# Reading a nanobody's interface with a Bacillaceae sporulation protein

The target is a sporulation protein from Bacillaceae, possibly a single domain of it.

Target sequence: MILRKYMSILGIGSAQIDLILNKEEFSPGECVKGYFLIKGGVIEQQLKRIDCDLVAADLSAGSEGVLETANILTSKQIQADEQNRIDFVFRLPLNLTESNEERSYFFNTRLVFDEGVISKDQDFITVVKGD

Starting nanobody, numbered sequentially along its chain: EVQLVESGGGLVQPGGSLTLSCAASGSISSNTIFAWYRQAPGKKRELVAEIRVAGTASYMDSVKGRFTISRDNAKNSVYLQMNSLRAEDTAVYYCAAFILVSPDDGYEHWGQGTLVTVSS

Modelled complex:
Amino acid sequence: MILRKYMSILGIGSAQIDLILNKEEFSPGECVKGYFLIKGGVIEQQLKRIDCDLVAADLSAGSEGVLETANILTSKQIQADEQNRIDFVFRLPLNLTESNEERSYFFNTRLVFDEGVISKDQDFITVVKGD
Amino acid sequence: EVQLVESGGGLVQPGGSLTLSCAASGSISSNTIFAWYRQAPGKKRELVAEIRVAGTASYMDSVKGRFTISRDNAKNSVYLQMNSLRAEDTAVYYCAAFILVSPDDGYEHWGQGTLVTVSS
């Protein structure tokens, strides 16, 4: 028990997060919907917030850029081995360029506990022309 | 809980200007995007302009260079400055608020609209 607590303080065996989306393709300006699935680690942990970045990667420019960040402030306590869901809604910017072989979009998710950033997740989406 | 009230609509001649205002009240998240939409009779509601959390503005092509969206976070207010108005800008204009990453209900909020008529 004490060793597992020390390992979780160092980030070992900590809770994990995954963003589960209802679909893979979205249009500019569309609301992306889904939920965060949080799987508890080896000890209970006090969740401070979830940070979610929309990122554009441009292979032709060799760069990544954060288009927008959203934060969920929460004081939920995540029990060991517990599964939790938190609803996710993210309205995409109006002027997104469609995805192609040189342009990708994804959400970078950070699960932040009182001790700091413990878990990360990356979830790709495809931006298509709507309507 | 979030309430949006538009004002500033009216009758104006072609080439004229109007400023629309939207006062937001209630529990306003820091993750809020504001937008102006418009709907002319018999047409789909269309996105005119949006202003993101960090203040980045985007516009539909037909209003670029003529319209400017802005926000005043201290007053919880959003503005649409409309210059060089044309007959095709005639519509009911709606203020909208979209709250990013909201687990609660109310991630999308709409005002009741204000009428803009551009006519000689």

Every structure and binding outcome here comes from computation, not experiment.

## Polar contacts and the CDR3 loop

The binder's Glu50 forms a salt bridge with target Arg91, rests against target Leu94 and hydrogen-bonds to that leucine's backbone. Is E50M affinity-enhancing, affinity-reducing or neutral? It is predicted to be strongly affinity-reducing. The variant has no reliable pose, probably because methionine cannot replace the carboxylate's polar bonds.

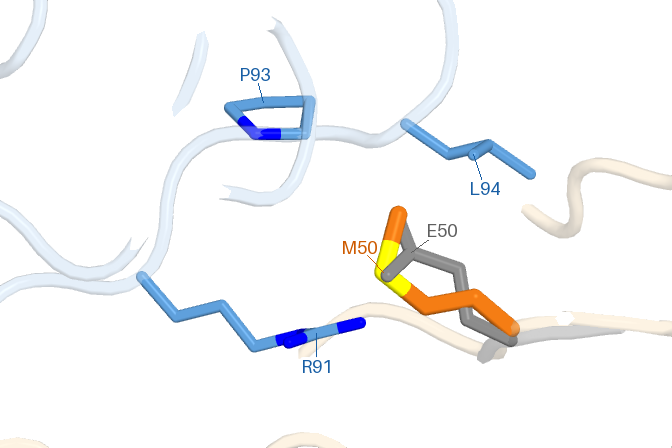
E50M laid onto the earlier pose near target Arg91, Pro93 and Leu94, with the old side chain gray, the new one orange and target residues blue. Dashes in these pictures mark polar contacts in a single prediction; the text follows the consensus of the predictions, so the two can differ.

In the binder's CDR3, Leu100 lies against target Glu68, Ala70, Phe90 and Arg91. Does L100F weaken or strengthen the association? It weakens it, by prediction. No dependable pose emerges, and the rigid ring may fit poorly in leucine's place.

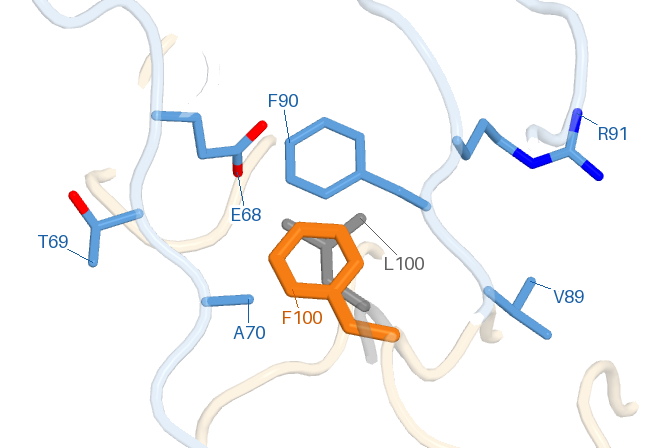
L100F beside target Glu68, Ala70, Phe90 and Arg91.

In CDR2, the binder's Arg52 makes a salt bridge with target Glu68, touches target Pro93 and hydrogen-bonds to the target backbone at Arg91 and Leu92. Is complex formation favoured or disfavoured by R52L? It is heavily disfavoured in the model, and the binder's placement becomes uncertain. Leucine has neither a charge nor side-chain hydrogen-bond donors, which likely explains the loss.

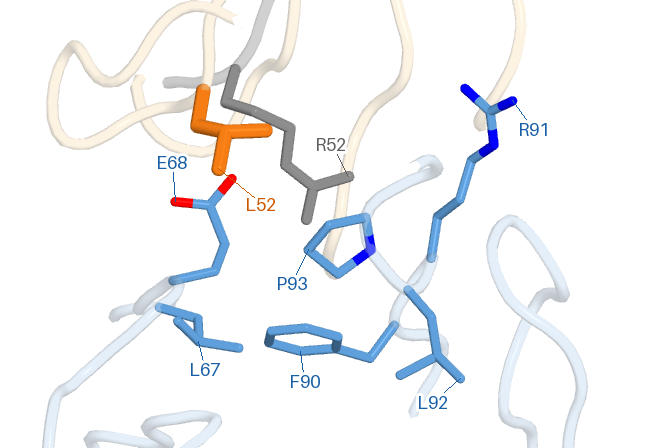
R52L near target Glu68, Arg91, Leu92 and Pro93.

Asn31, in the binder's CDR1, touches target Ala70 and hydrogen-bonds to the backbone of target Asn71. Does the N31D variant lose affinity? Yes, the predicted loss is large, and no clear pose remains. Aspartate keeps the shape but trades a hydrogen-bond donor for a negative charge, and either difference could be responsible.

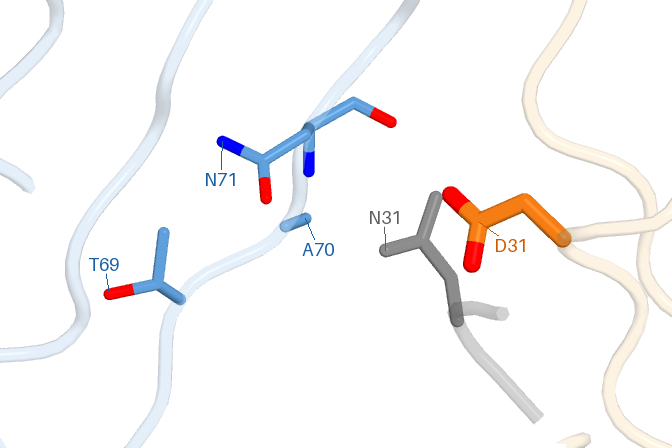
N31D beside target Thr69, Ala70 and Asn71.

The next trial pairs R52F with L100W, replacing two binder residues that both contact target Glu68 and Arg91. Does the pair enhance affinity, reduce it or leave it alone? It sharply reduces computed affinity, so the starting design is still the running best. With no trustworthy pose, the blame cannot be divided, though lost polar bonds and added bulk both echo earlier trials.

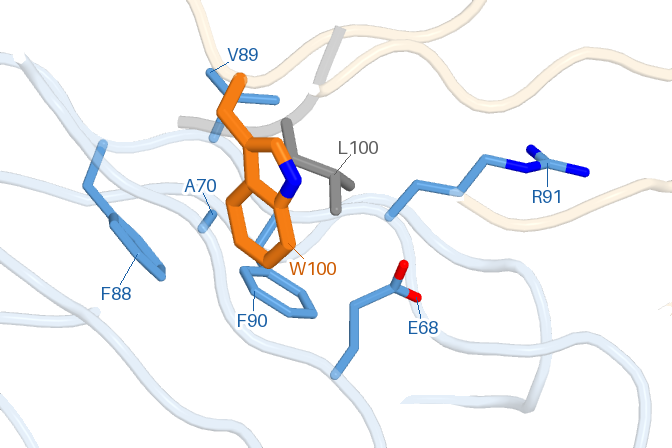
L100W laid onto the earlier pose near target Glu68, Ala70, Phe90 and Arg91.

The binder's Val101 sits among target Phe36, Ala70, Ile72 and Phe88, with a backbone hydrogen bond to target Val89, while its neighbour Ser102 grazes target Asp87 and Val89. Do V101L and S102M together weaken or strengthen the association? They are predicted to strengthen it greatly, and this variant becomes the running best.

Leu101 keeps valine's contacts and also reaches target Asn71, Met102 only brushes target Val89, and the binder's Tyr107 gains contact with target Cys31. Fuller packing of the hydrophobic patch is a plausible reason, but this trial cannot separate the two substitutions.

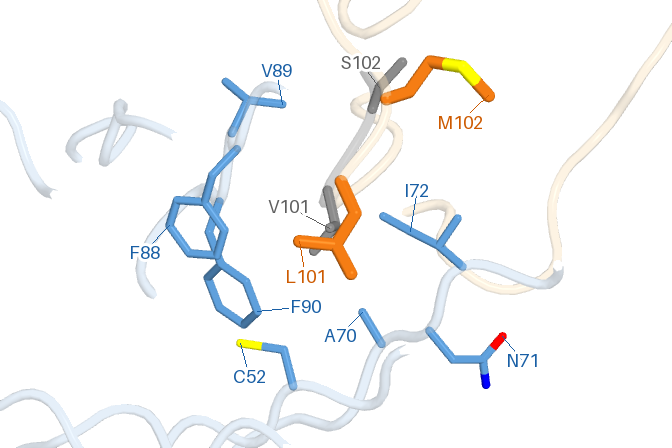
V101L and S102M with target Ala70, Asn71, Ile72, Phe88 and Val89.

L100I moves the branch point of the binder side chain that meets target Glu68, Ala70, Phe90 and Arg91. Does it favour or disfavour the complex? The model disfavours it, and Leu100 stays. Isoleucine touches the same residues, so the contacts do not explain the drop.

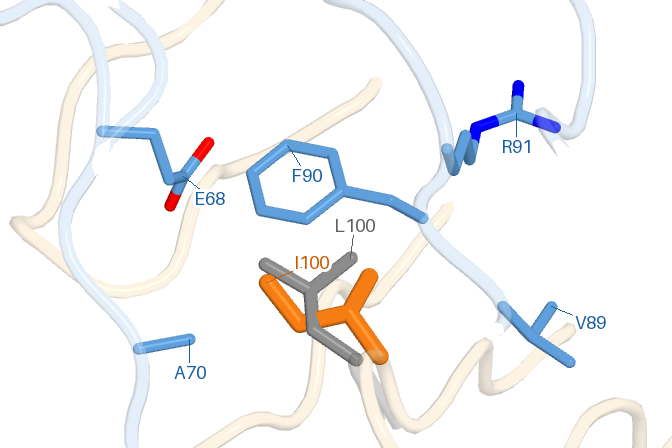
L100I against target Glu68, Ala70, Phe90 and Arg91.

## CDR2 facing target Arg91 and Glu68

E50I puts a branched hydrocarbon where the binder's glutamate bonds to target Arg91 and the Leu94 backbone. Is affinity lost? Yes, a great deal of predicted affinity is lost. As with methionine, the pose is unresolved, again suggesting that hydrophobic packing cannot stand in for the acid.

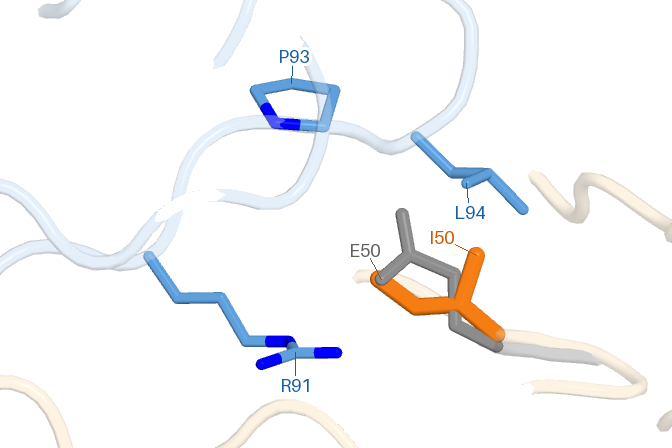
E50I laid onto the earlier pose near target Arg91, Pro93 and Leu94.

In the running best, Val53 leans on target Glu68. Is V53T affinity-enhancing, affinity-reducing or neutral? It is affinity-enhancing in the model and is carried forward. Thr53 keeps the packing and hydrogen-bonds to that glutamate through both backbone and side chain. Threonine is close to valine in shape, so it probably offers the carboxylate a hydroxyl partner without disturbing the fit.

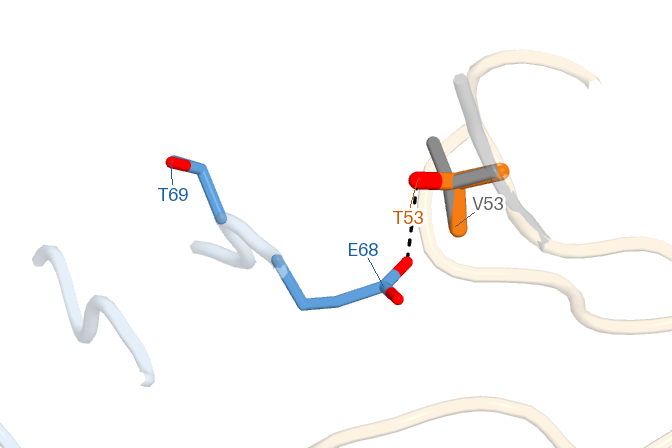
V53T beside target Glu68 and Thr69.

## CDR3 on the target's strands

The binder's Leu101 contacts target Phe36, Ala70, Asn71, Ile72 and Phe88. Does L101I weaken or strengthen the association? It markedly weakens the modelled association. Ile101 keeps the backbone bond to target Val89 and picks up target Cys52, but loses target Asn71. Branching next to the backbone may suit this patch less well than branching farther out.

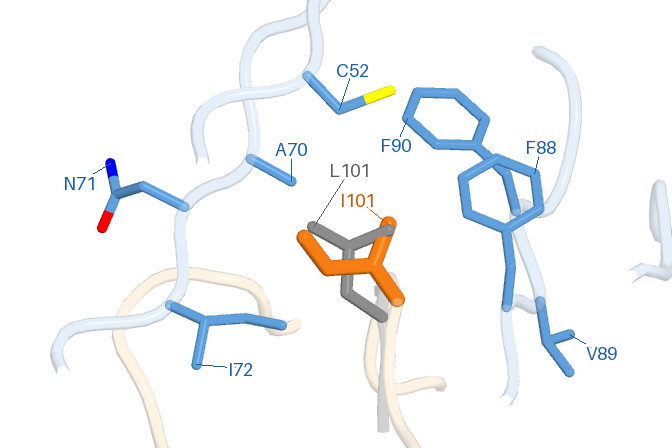
L101I among target Cys52, Ala70, Asn71, Ile72 and Phe88.

With Thr53 now present, the binder's Leu100 still meets target Glu68, Ala70, Phe90 and Arg91. Is complex formation favoured or disfavoured by L100I in this setting? It is again predicted to be disfavoured. This time Ile100 loses touch with target Arg91, but the earlier drop comes with that contact intact, so side-chain shape seems the likelier common cause.

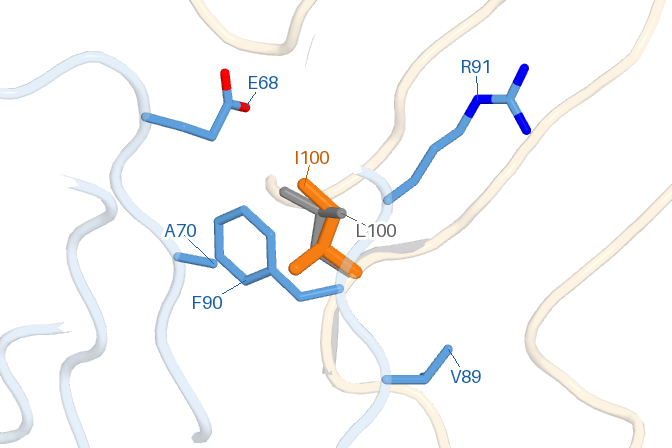
L100I with target Glu68, Ala70, Val89, Phe90 and Arg91.

## The target's strands and the adjoining loop

R52G removes the binder side chain that links target Glu68 with the target backbone at Arg91 and Leu92. Does this variant lose affinity? Yes, computed affinity falls steeply. Gly52 scarcely reaches target Glu68, and the binder's Pro103 parts from target Asp87. Every replacement tried at 52 lacks arginine's charge and donors, which points to its polar network as the important feature.

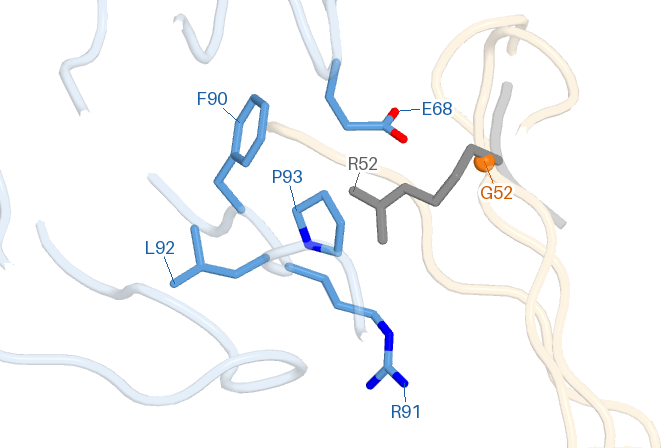
R52G near target Glu68, Arg91, Leu92 and Pro93.

L101V shortens the binder side chain lying on target Phe36, Ala70, Asn71, Ile72 and Phe88, while Met102 stays in place. Does it raise affinity, lower it or make no difference? It greatly lowers predicted affinity, so the running best keeps leucine.

Val101 loses target Phe36 and Asn71. Elsewhere, the binder's Ser58 loses a hydrogen bond to target Asn95 and its Pro103 leaves target Asp87, although its Tyr107 gains packing and a hydrogen bond with target Lys33. This trial isolates Leu101 as important, probably for its reach, and leaves the value of Met102 unknown.

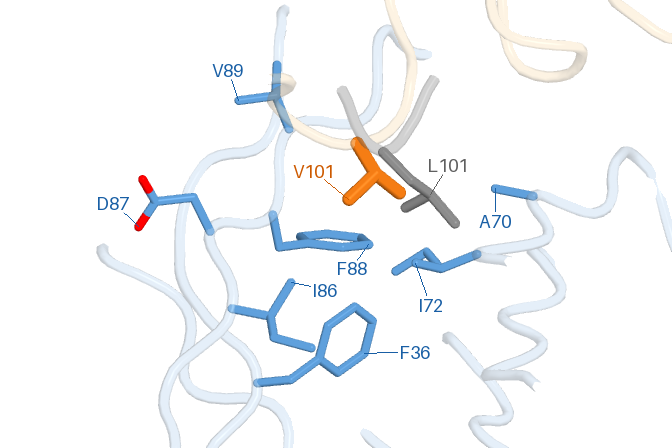
L101V among target Phe36, Ala70, Ile72 and Phe88.

The binder's Ser58 rests on target Leu94 and Asn95 and hydrogen-bonds to the latter. Does S58G weaken or strengthen the association? It is predicted to strengthen it, and Gly58 joins the running best. Glycine only skims those two residues, but the binder's Tyr59 gains a backbone hydrogen bond to target Asn95, and its Glu50 now touches target Pro93. Removing the side chain may let this stretch settle closer to the target loop.

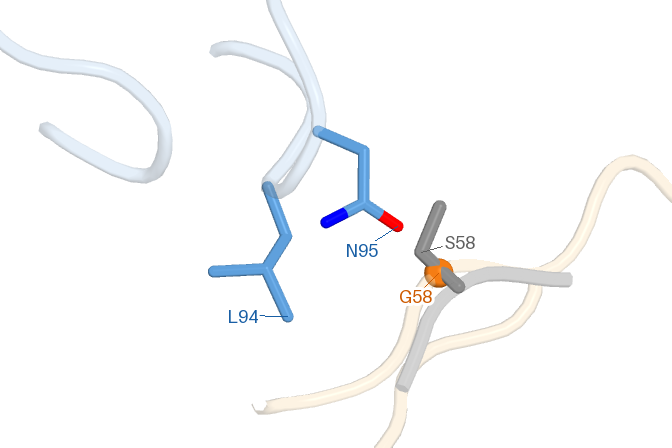
S58G beside target Leu94 and Asn95.

E50R reverses the charge of the binder residue that pairs with target Arg91 and contacts target Pro93 and Leu94. Is the complex favoured or disfavoured? It is strongly disfavoured in the prediction, with no convincing pose. A positive charge facing the target's arginine presumably turns attraction into repulsion.

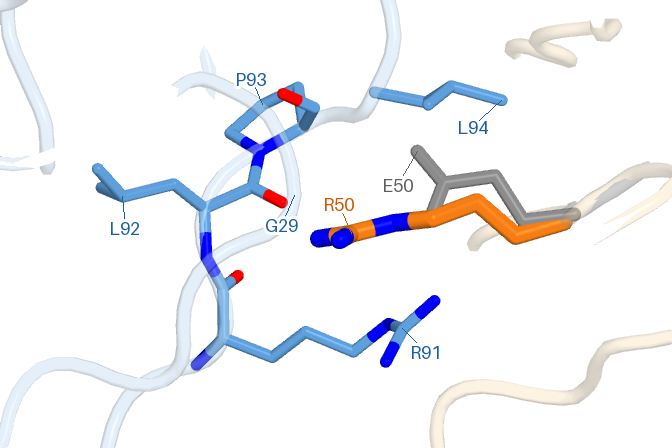
E50R laid onto the earlier pose near target Arg91, Pro93 and Leu94.

E50I and Y107W together replace the binder's partner for target Arg91 and a CDR3 tyrosine lying on target Cys31 and Val89. Does this variant lose affinity? Yes, the expected loss is large, and the binder cannot be placed reliably. E50I alone is very damaging in an earlier trial and could account for this result, so the effect of tryptophan remains open.

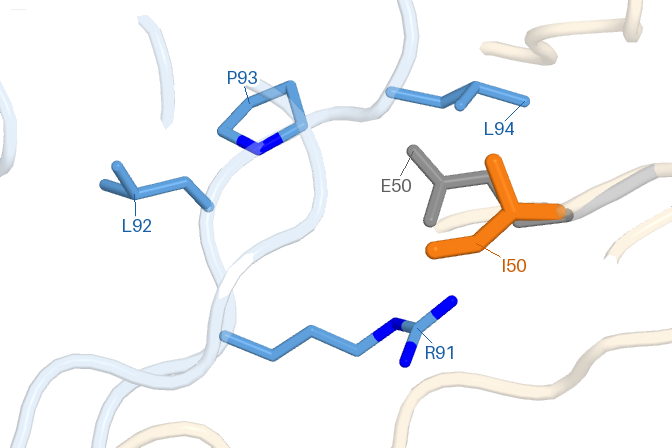
E50I laid onto the earlier pose near target Arg91, Leu92, Pro93 and Leu94.

## The whole interface

The best design overall carries V53T, S58G, V101L and S102M, and its predicted binding is far better than that of the starting nanobody, with a confidently modelled interface.

Its sequence: EVQLVESGGGLVQPGGSLTLSCAASGSISSNTIFAWYRQAPGKKRELVAEIRTAGTAGYMDSVKGRFTISRDNAKNSVYLQMNSLRAEDTAVYYCAAFILLMPDDGYEHWGQGTLVTVSS

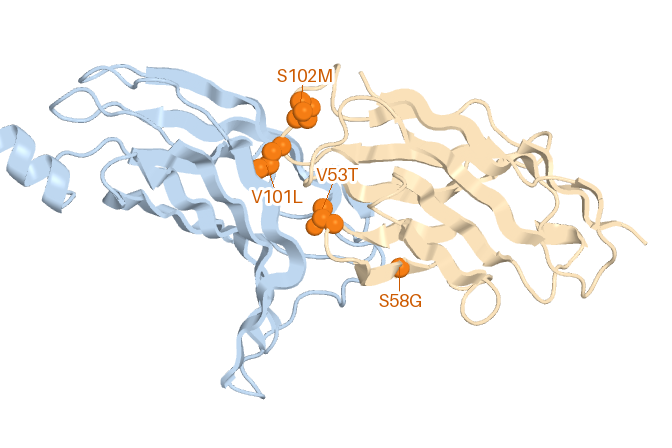
The whole final complex, with the target pale blue, the binder pale orange and the side chains that differ from the start as orange spheres.

The predictions favour a binder that meets the target's charges with their opposites: Glu50 for target Arg91, and Arg52 for target Glu68, each also bonding to the target backbone. Around them, they favour a neutral amide at binder position 31, a small hydroxyl-bearing side chain at 53, and glycine at 58 beside the target loop.

In CDR3, the predictions favour leucine at both 100 and 101, with Leu101 reaching across the target's hydrophobic patch of Phe36, Ala70, Ile72 and Phe88. They argue against aromatic rings or isoleucine at binder position 100, valine or isoleucine at 101, aspartate at 31, and removing the charge at either 50 or 52.